# Mutating a nanobody against MsrB

The starting design is a 116-residue nanobody with no well-defined predicted position on its target, peptide methionine sulfoxide reductase MsrB. All structures and outcomes here are computed predictions, and none has been tested experimentally.

Target sequence: MADPKHKSEREWSEELTPQQYHVLREKGTERPFSGEYDEFFEQGEYVCAGCGQKLFASDAKYSSGCGWPAFTRPSMGDAVAEHRDTTHGMIRTEVTCAKCDGHLGHVFPDGPVDQGGLRYCINSAALEFSGDTTDNKGE

Starting nanobody: EVKLVESGGGLVQPGGSLRLSCAASGSKYPFEFMGWYRQTPGKQRDLVADITYEGGTYYGDSVKGRFTISRDNTKNTVYLQMNSLKPEDTAVYYCYGSIGLRGTYWGQGTQVTVSS

Folding the sequences together gives this model.
């Protein structure tokens, strides 16, 4: 019923911030080193900012130094879809949210070898973090 | 293969100006972002300014209003005009360029020293 693949671009533009829309729907890239989750390593999970699907978990996140959040794997094999991307004359593998088709980023074969060799390089604006603990009031 | 070469650094008095240039070569693809970071000893690199291929600019709070970034896409070159320089602007300035999440490329840095 509420299938996000049937939501119009107008509906998306009304629900998303301009930066989220630019990334998720227009396949934009956020400025390197600017994203909320670039140097963020709290325990929890990352969901699609567009539709809420769980995409990555904190235990797969690592510091790659590339300027964007990096993960070694998605939380579940079916959470993301991968597509060949030949835009700008480059051959890359685009990564999208499998539920809403939102653009997340790209995957590259230069990740940590002992963790599968993949780097999912993901825009922070495509993600929303949900921590394992629900409240930080008492520190 | 991708190479970024800075120029224009040096010693200048407080209140003075410098213009940095950074020419990129060896890239088959346009840089989505080009810009400048700076680093003082013992600190992380701080974003000074960057500019998108389409001309969208961003400035760090400490330089807004004093520095102006521009780029010439036909020459693959980014420029930083630095006016009203202060001693706290003293740093190594690194040019950078970014190609579509693939990675960020850095120059070797040019020293800027603001001192009487």
């Amino acid at each position: 019923m509420a299938d996000p693949k049937h939501k119009s671009e107008r509906e998306w533009s009304e629900e998303l911030t301009p930066q989220q829309y630019h990334v998720l729907r227009e396949k934009g890239t956020e400025r390197p080193f600017s994203g909320e989750y670039d140097e963020f390593f709290e325990q929890g999970e990352y969901v699609c900012a567009g539709c809420g699907q769980k995409l990555f978990a904190s235990d797969a996140k690592y510091s790659s130094g590339c300027g964007w959040p990096a993960f070694t794997r998605p939380s579940m094999g079916d959470a993301v879809a991968e597509h060949r991307d030949t835009t700008h004359g480059m051959i890359r593998t685009e990564v999208t949210c499998a539920k809403c088709d939102g653009h997340l980023g790209h995957v590259f074969p230069d990740g940590p070898v002992d963790q599968g060799g993949l780097r999912y390089c993901i825009n922070s604006a495509a993600l929303e973090f949900s921590g394992d603990t629900t409240d930080n009031k008492g520190e | 293969e991708v190479k970024l070469v800075e120029s224009g650094g040096g010693l200048v008095q407080p209140g003075g100006s410098l213009r940095l240039s950074c020419a990129a070569s060896g890239s088959k693809y346009p840089f989505e972002f080009m810009g400048w970071y700076r680093q003082t000893p013992g600190k992380q690199r701080d974003l000074v300014a960057d500019i998108t291929y389409e001309g969208g600019t961003y400035y760090g709070d400490s330089v807004k209003g004093r520095f102006t970034i521009s780029r010439d896409n036909t020459k693959n070159t980014v420029y930083l005009q630095m006016n009203s320089l202060k001693p706290e602007d003293t740093a190594v300035y690194y040019c950078y360029g970014s190609i579509g999440l693939r990675g960020t490329y850095w120059g070797q840095g040019t020293q800027v020293t603001v001192s009487s």

Numbering runs sequentially along each chain, without an antibody scheme. Each design is made from, and compared with, the parent sequence, meaning the best so far.

## Design 1: Y29R and Y96R

Arginines replace the nanobody's Tyr29 in CDR1 and Tyr96 in CDR3, neither of which has reliable contacts. The design ranks worse and is dropped. It has no settled position either, so the structure offers no explanation.

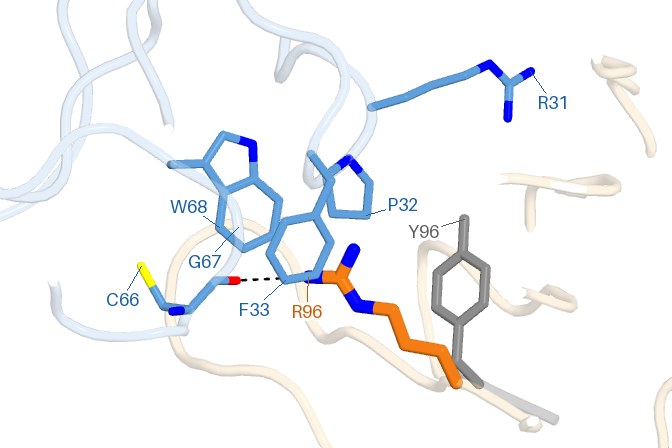
Y96R is shown with target Pro32, Phe33 and Cys66, with the old side chain gray, the new one orange and target residues blue. Here and below, any dashes link polar atoms that lie close in one sampled model; the discussion ignores those that don't recur across predictions.

## Design 2: F33L and Y58W

The nanobody's Phe33 in CDR1 shrinks to leucine, while Tyr58 in CDR2 grows to tryptophan. Predicted binding is reduced, and the starting sequence stays. The placement remains too uncertain to interpret.

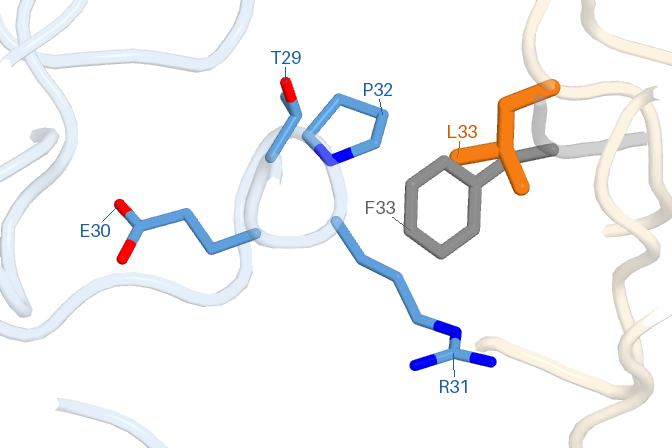
F33L is shown with target Thr29, Glu30, Arg31 and Pro32.

## Design 3: Y29F and F33Y

Within CDR1, Tyr29 loses a hydroxyl and Phe33 gains one. This is a poorer predicted binder, again without dependable contacts, and neither mutation is kept.

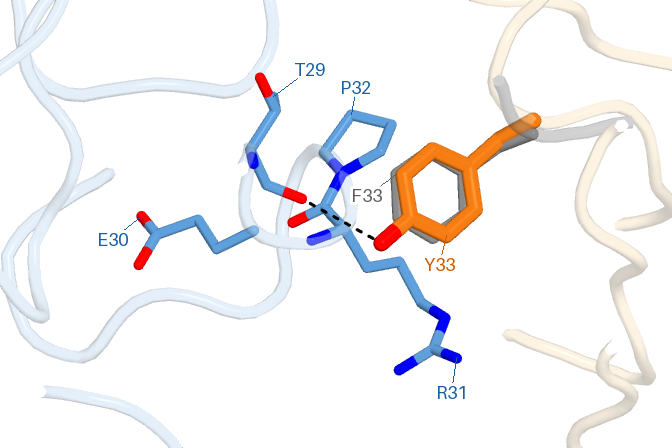
F33Y is shown with target Thr29, Glu30, Arg31 and Pro32.

## Design 4: L101M and R102L

In CDR3, Leu101 becomes methionine and Arg102 becomes leucine, with no known partners for either old residue. The design ranks far better and becomes the parent sequence.

The nanobody now takes a definite position. Its Met101 nestles among target Thr29, Trp68, Gly105, Phe108 and Cys121, and its Leu102 lies against target Phe108. Both form backbone hydrogen bonds to target Arg119. Flexible methionine plausibly suits this largely nonpolar pocket, though this design alone cannot separate the two mutations.

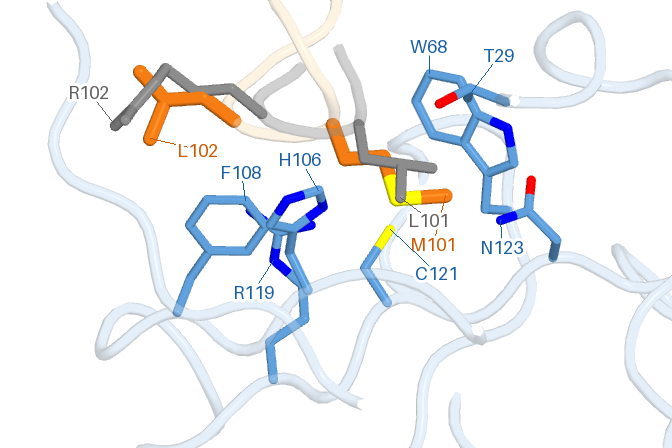
L101M and R102L are shown with target Trp68, Phe108, Arg119 and Cys121.

## Design 5: G100F

Gly100 in CDR3, whose only contact is a backbone hydrogen bond to target Arg92, becomes phenylalanine. Predicted affinity rises, and the mutation is carried forward.

The backbone bond survives, and the ring rests against target His88 and Met90. Nanobody Glu32 and Ile99 also gain contacts, with target Thr29 and Met90 respectively. The benefit probably comes from burying surface that glycine leaves uncovered.

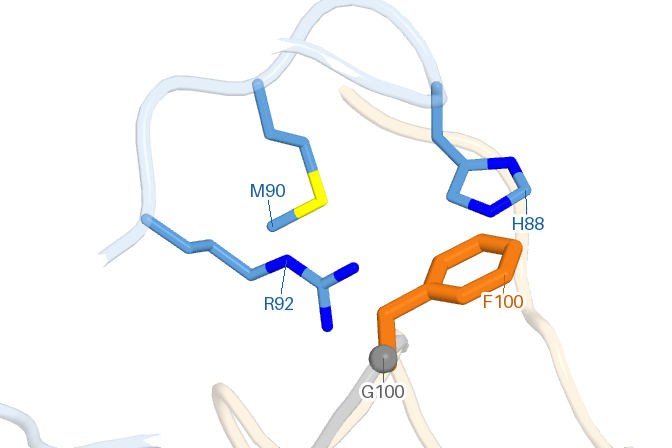
G100F is shown with target His88, Met90 and Arg92.

## Design 6: Y58N and F100D

Nanobody Tyr58, which leans on target Arg31, becomes asparagine, and Phe100, which covers target His88 and Met90, becomes aspartate. Predicted affinity falls sharply, so the parent sequence stands.

Asn58 still touches target Arg31. Asp100 makes a salt bridge with target Arg92 and a hydrogen bond to target Thr29, but the ring's packing is gone, and nanobody Leu102 loses contact with target Met90. The new polar bonds may not repay the cost of stripping water from a carboxylate.

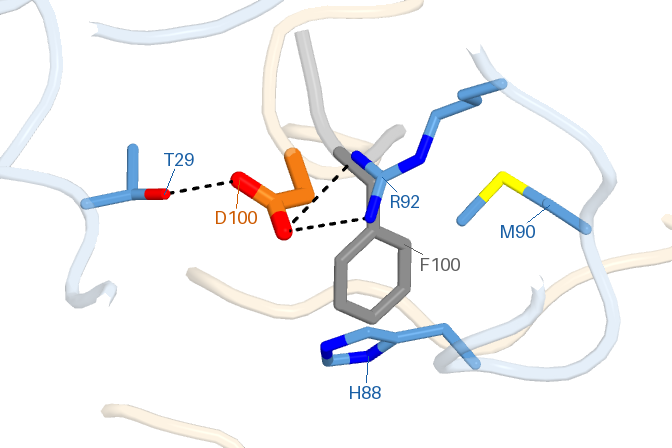
F100D is shown with target Thr29, His88, Met90 and Arg92.

## Design 7: Y29F and Y58F

Two nanobody tyrosines become phenylalanine: Tyr29, lying on target Gly89 and Met90, and Tyr58, beside target Arg31. Predicted binding is essentially unchanged, and the parent sequence is retained. Both rings keep their partners, suggesting that the hydroxyls contribute little.

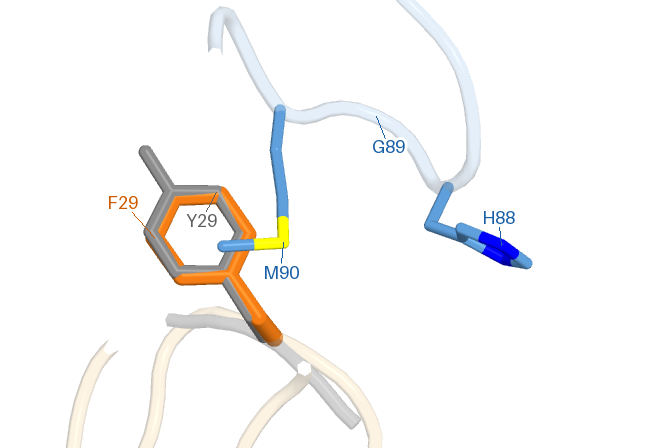
Y29F is shown with target His88, Gly89 and Met90.

## Design 8: Y29T

Threonine replaces nanobody Tyr29, removing the ring that spans target Gly89 and Met90. The design ranks worse and is set aside. The shorter side chain touches target Met90 but misses Gly89, so the ring's reach seems to matter.

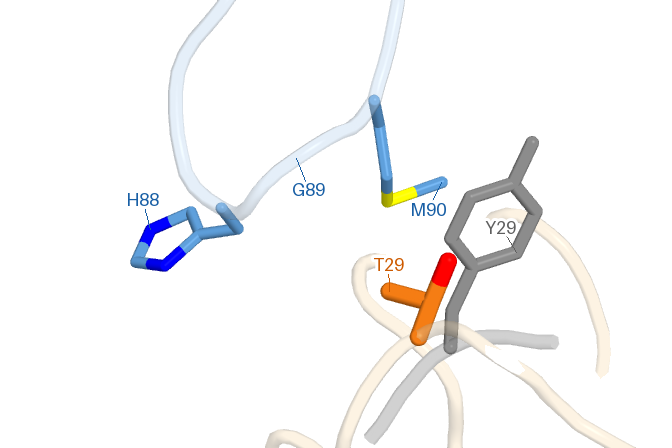
Y29T is shown with target His88, Gly89 and Met90.

## Design 9: Y58H and F100D

Histidine replaces nanobody Tyr58 at target Arg31, and aspartate again replaces Phe100 at target His88 and Met90. The result is a much poorer predicted binder, and it is discarded.

His58 keeps the packing on target Arg31 and adds a hydrogen bond to it. Asp100 again trades the ring's contacts for polar bonds to target Thr29 and Arg92. Two large losses now share this aspartate, making it the likely cause, although it is never tested alone.

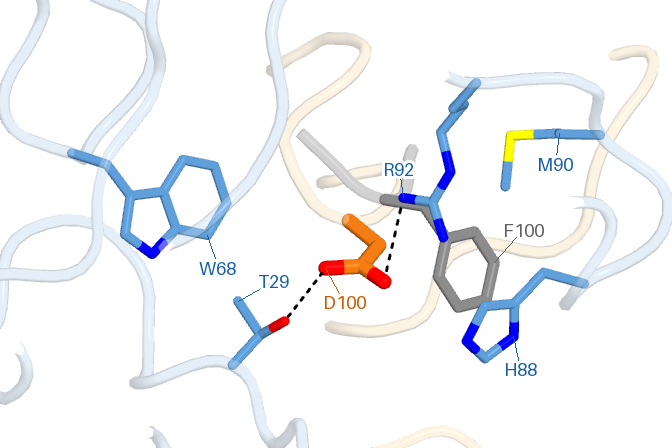
F100D is shown with target Thr29, Trp68, His88, Met90 and Arg92.

## Design 10: Y58H and G103A

Nanobody Tyr58, against target Arg31, again becomes histidine, while Gly103 in CDR3, which only grazes target Cys66, becomes alanine. Predicted binding is improved, and both mutations enter the parent sequence.

His58 both rests on target Arg31 and hydrogen bonds to it, whereas Ala103 remains marginal at target Cys66. The new bond is an attractive explanation, since a neutral histidine can accept a hydrogen bond from arginine. However, alanine might also stiffen the loop, so the credit cannot be assigned.

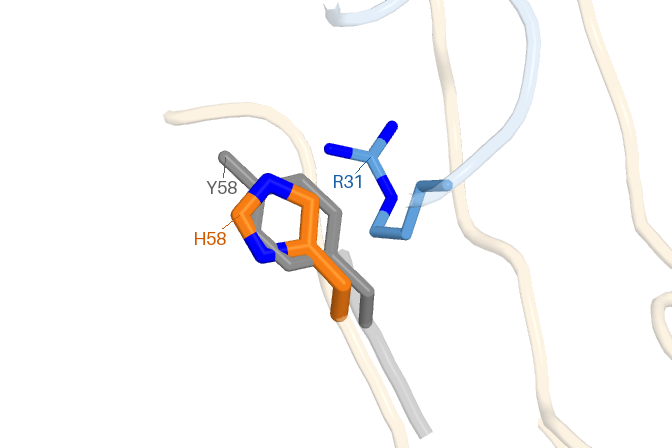
Y58H is shown with target Arg31.

## Design 11: M101L

Nanobody Met101, enclosed by target Thr29, Trp68, Gly105, Phe108 and Cys121, reverts to leucine. Predicted affinity falls steeply, and methionine stays.

Leucine keeps the other pocket contacts but misses target Phe108, and nanobody Glu32 loses its packing against target Thr29. Both side chains are hydrophobic, so the pocket apparently selects for methionine's longer, unbranched shape.

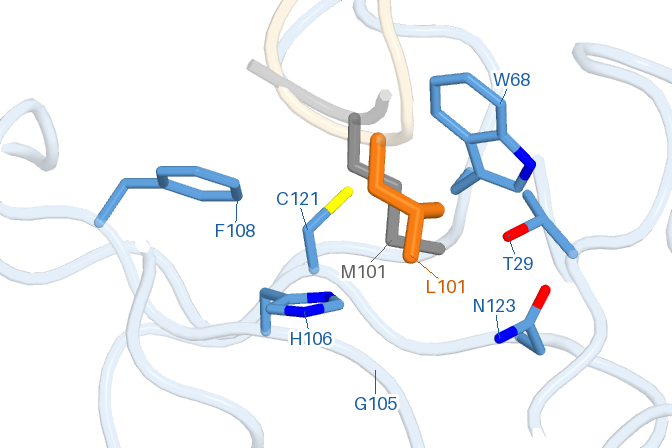
M101L is shown with target Thr29, Trp68, Phe108 and Cys121.

## Design 12: Y29H and F100I

Nanobody Tyr29, on target Gly89 and Met90, becomes histidine, and Phe100, on target His88 and Met90, becomes isoleucine. The pair ranks far worse and is not kept.

His29 no longer reaches target Gly89, while Ile100 touches target Thr29 and His88 but loses Met90. Nanobody Glu32 and Phe33 also lose their contacts with target Thr29. Smaller side chains probably cover this target loop less well, and either mutation could contribute.

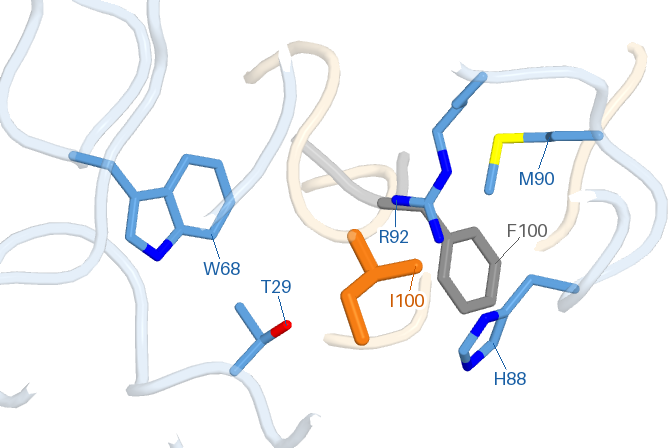
F100I is shown with target Thr29, His88, Met90 and Arg92.

## Design 13: D50Q and M101I

Asp50 in CDR2, salt-bridged to target Arg31, becomes glutamine, and the nanobody's pocket-filling Met101 becomes isoleucine. Predicted binding is greatly reduced, leaving the parent sequence in place.

The nanobody can no longer be positioned reliably, so there are no new contacts to read. Losing the charge pair and putting a branched residue in the pocket are both plausible causes.

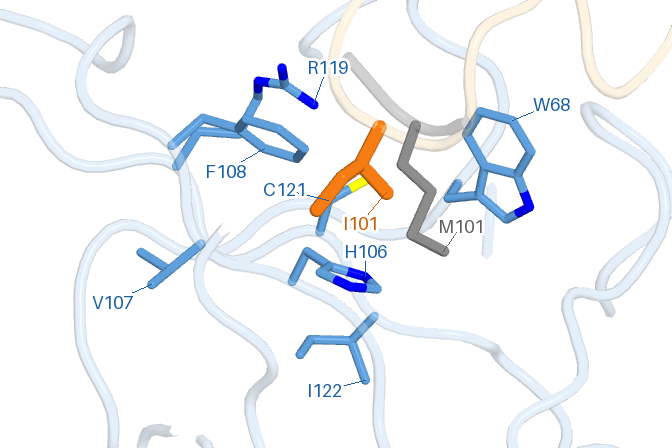
M101I is laid onto the parent sequence's pose, with target Trp68, Phe108, Arg119 and Cys121.

## Design 14: F33I and L102F

Nanobody Phe33, which touches target Thr29, Arg31, Pro32 and Trp68, becomes isoleucine. Nanobody Leu102, against target Met90 and Phe108, becomes phenylalanine. This design is a poorer predicted binder and is dropped.

Ile33 retains only target Pro32, and nanobody Glu32 loses its hold on target Thr29. Phe102 keeps leucine's partners, which points toward the missing CDR1 ring as the cause without proving it.

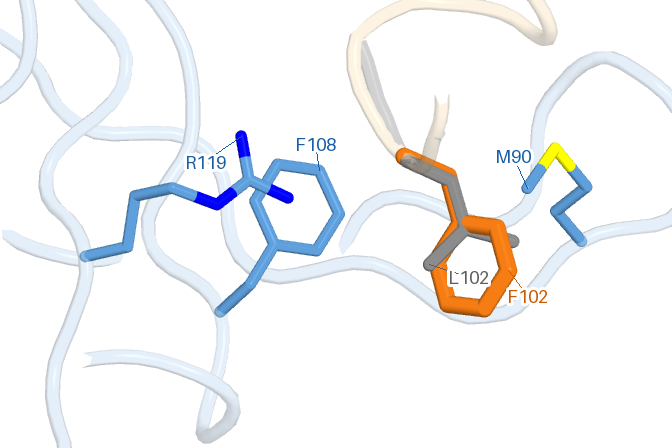
L102F is shown with target Met90, Phe108 and Arg119.

## Design 15: L102R

Nanobody Leu102, resting on target Met90 and Phe108, returns to the original arginine. The design ranks about the same, and leucine is retained.

Arginine preserves that packing, presumably through its aliphatic stem, along with the backbone bond to target Arg119. Together with the reversion in design 11, this suggests that Met101 supplies most of the gain in design 4.

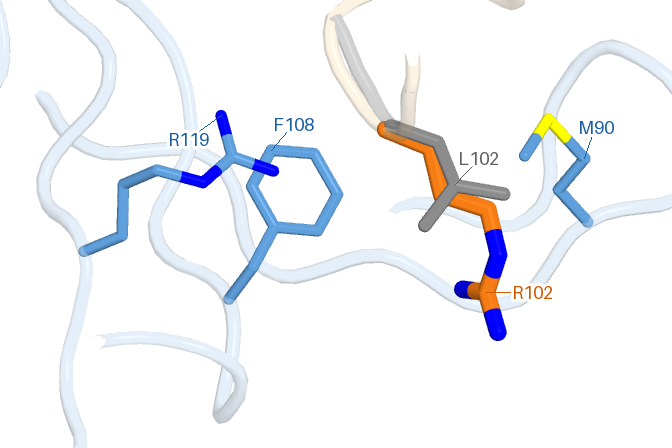
L102R is shown with target Met90, Phe108 and Arg119.

## Y58H, G100F, L101M, R102L and G103A together

The best overall is design 10, which carries these five mutations. It ranks far better than the start and has a confidently predicted interface.

Final nanobody: EVKLVESGGGLVQPGGSLRLSCAASGSKYPFEFMGWYRQTPGKQRDLVADITYEGGTHYGDSVKGRFTISRDNTKNTVYLQMNSLKPEDTAVYYCYGSIFMLATYWGQGTQVTVSS

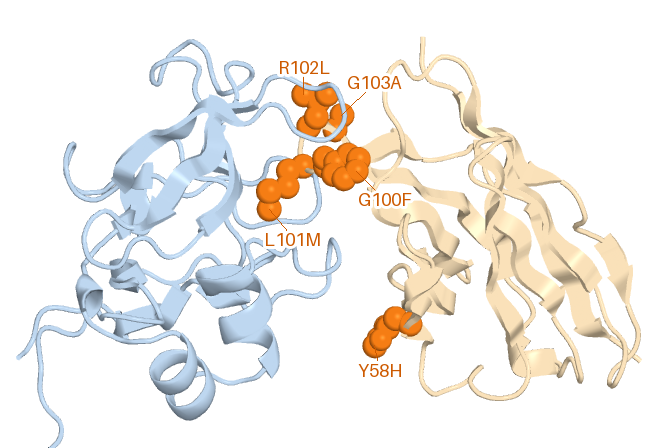
The final complex is shown with the target pale blue, the nanobody pale orange and the side chains that differ from the start as orange spheres.

## What MsrB wants from a binder

The predictions favor an interface centered on CDR3. They call for methionine at 101, reaching into the pocket lined by target Trp68, Phe108 and Cys121, and phenylalanine at 100, covering target His88 and Met90. Backbone hydrogen bonds to target Arg92 and Arg119 hold this stretch in place, and position 102 accepts either leucine or arginine.

Around that center, the favored nanobody has a six-membered aromatic ring at 29 and keeps its Phe33 against target Thr29, Arg31, Pro32 and Trp68. Its Asp50 and His58 offer target Arg31 a negative charge and a hydrogen bond. Its Tyr37, Tyr96, Thr104 and Trp106 gather around target Phe33, although their individual contributions are untested.

The predictions argue against leucine at nanobody position 101 and threonine at 29. Less directly, from paired mutations, they also disfavor aspartate or isoleucine at 100, isoleucine at 33 or 101, and removing the charge at 50. Around the pocket, close packing by side chains of suitable shape appears to count for more than an added salt bridge.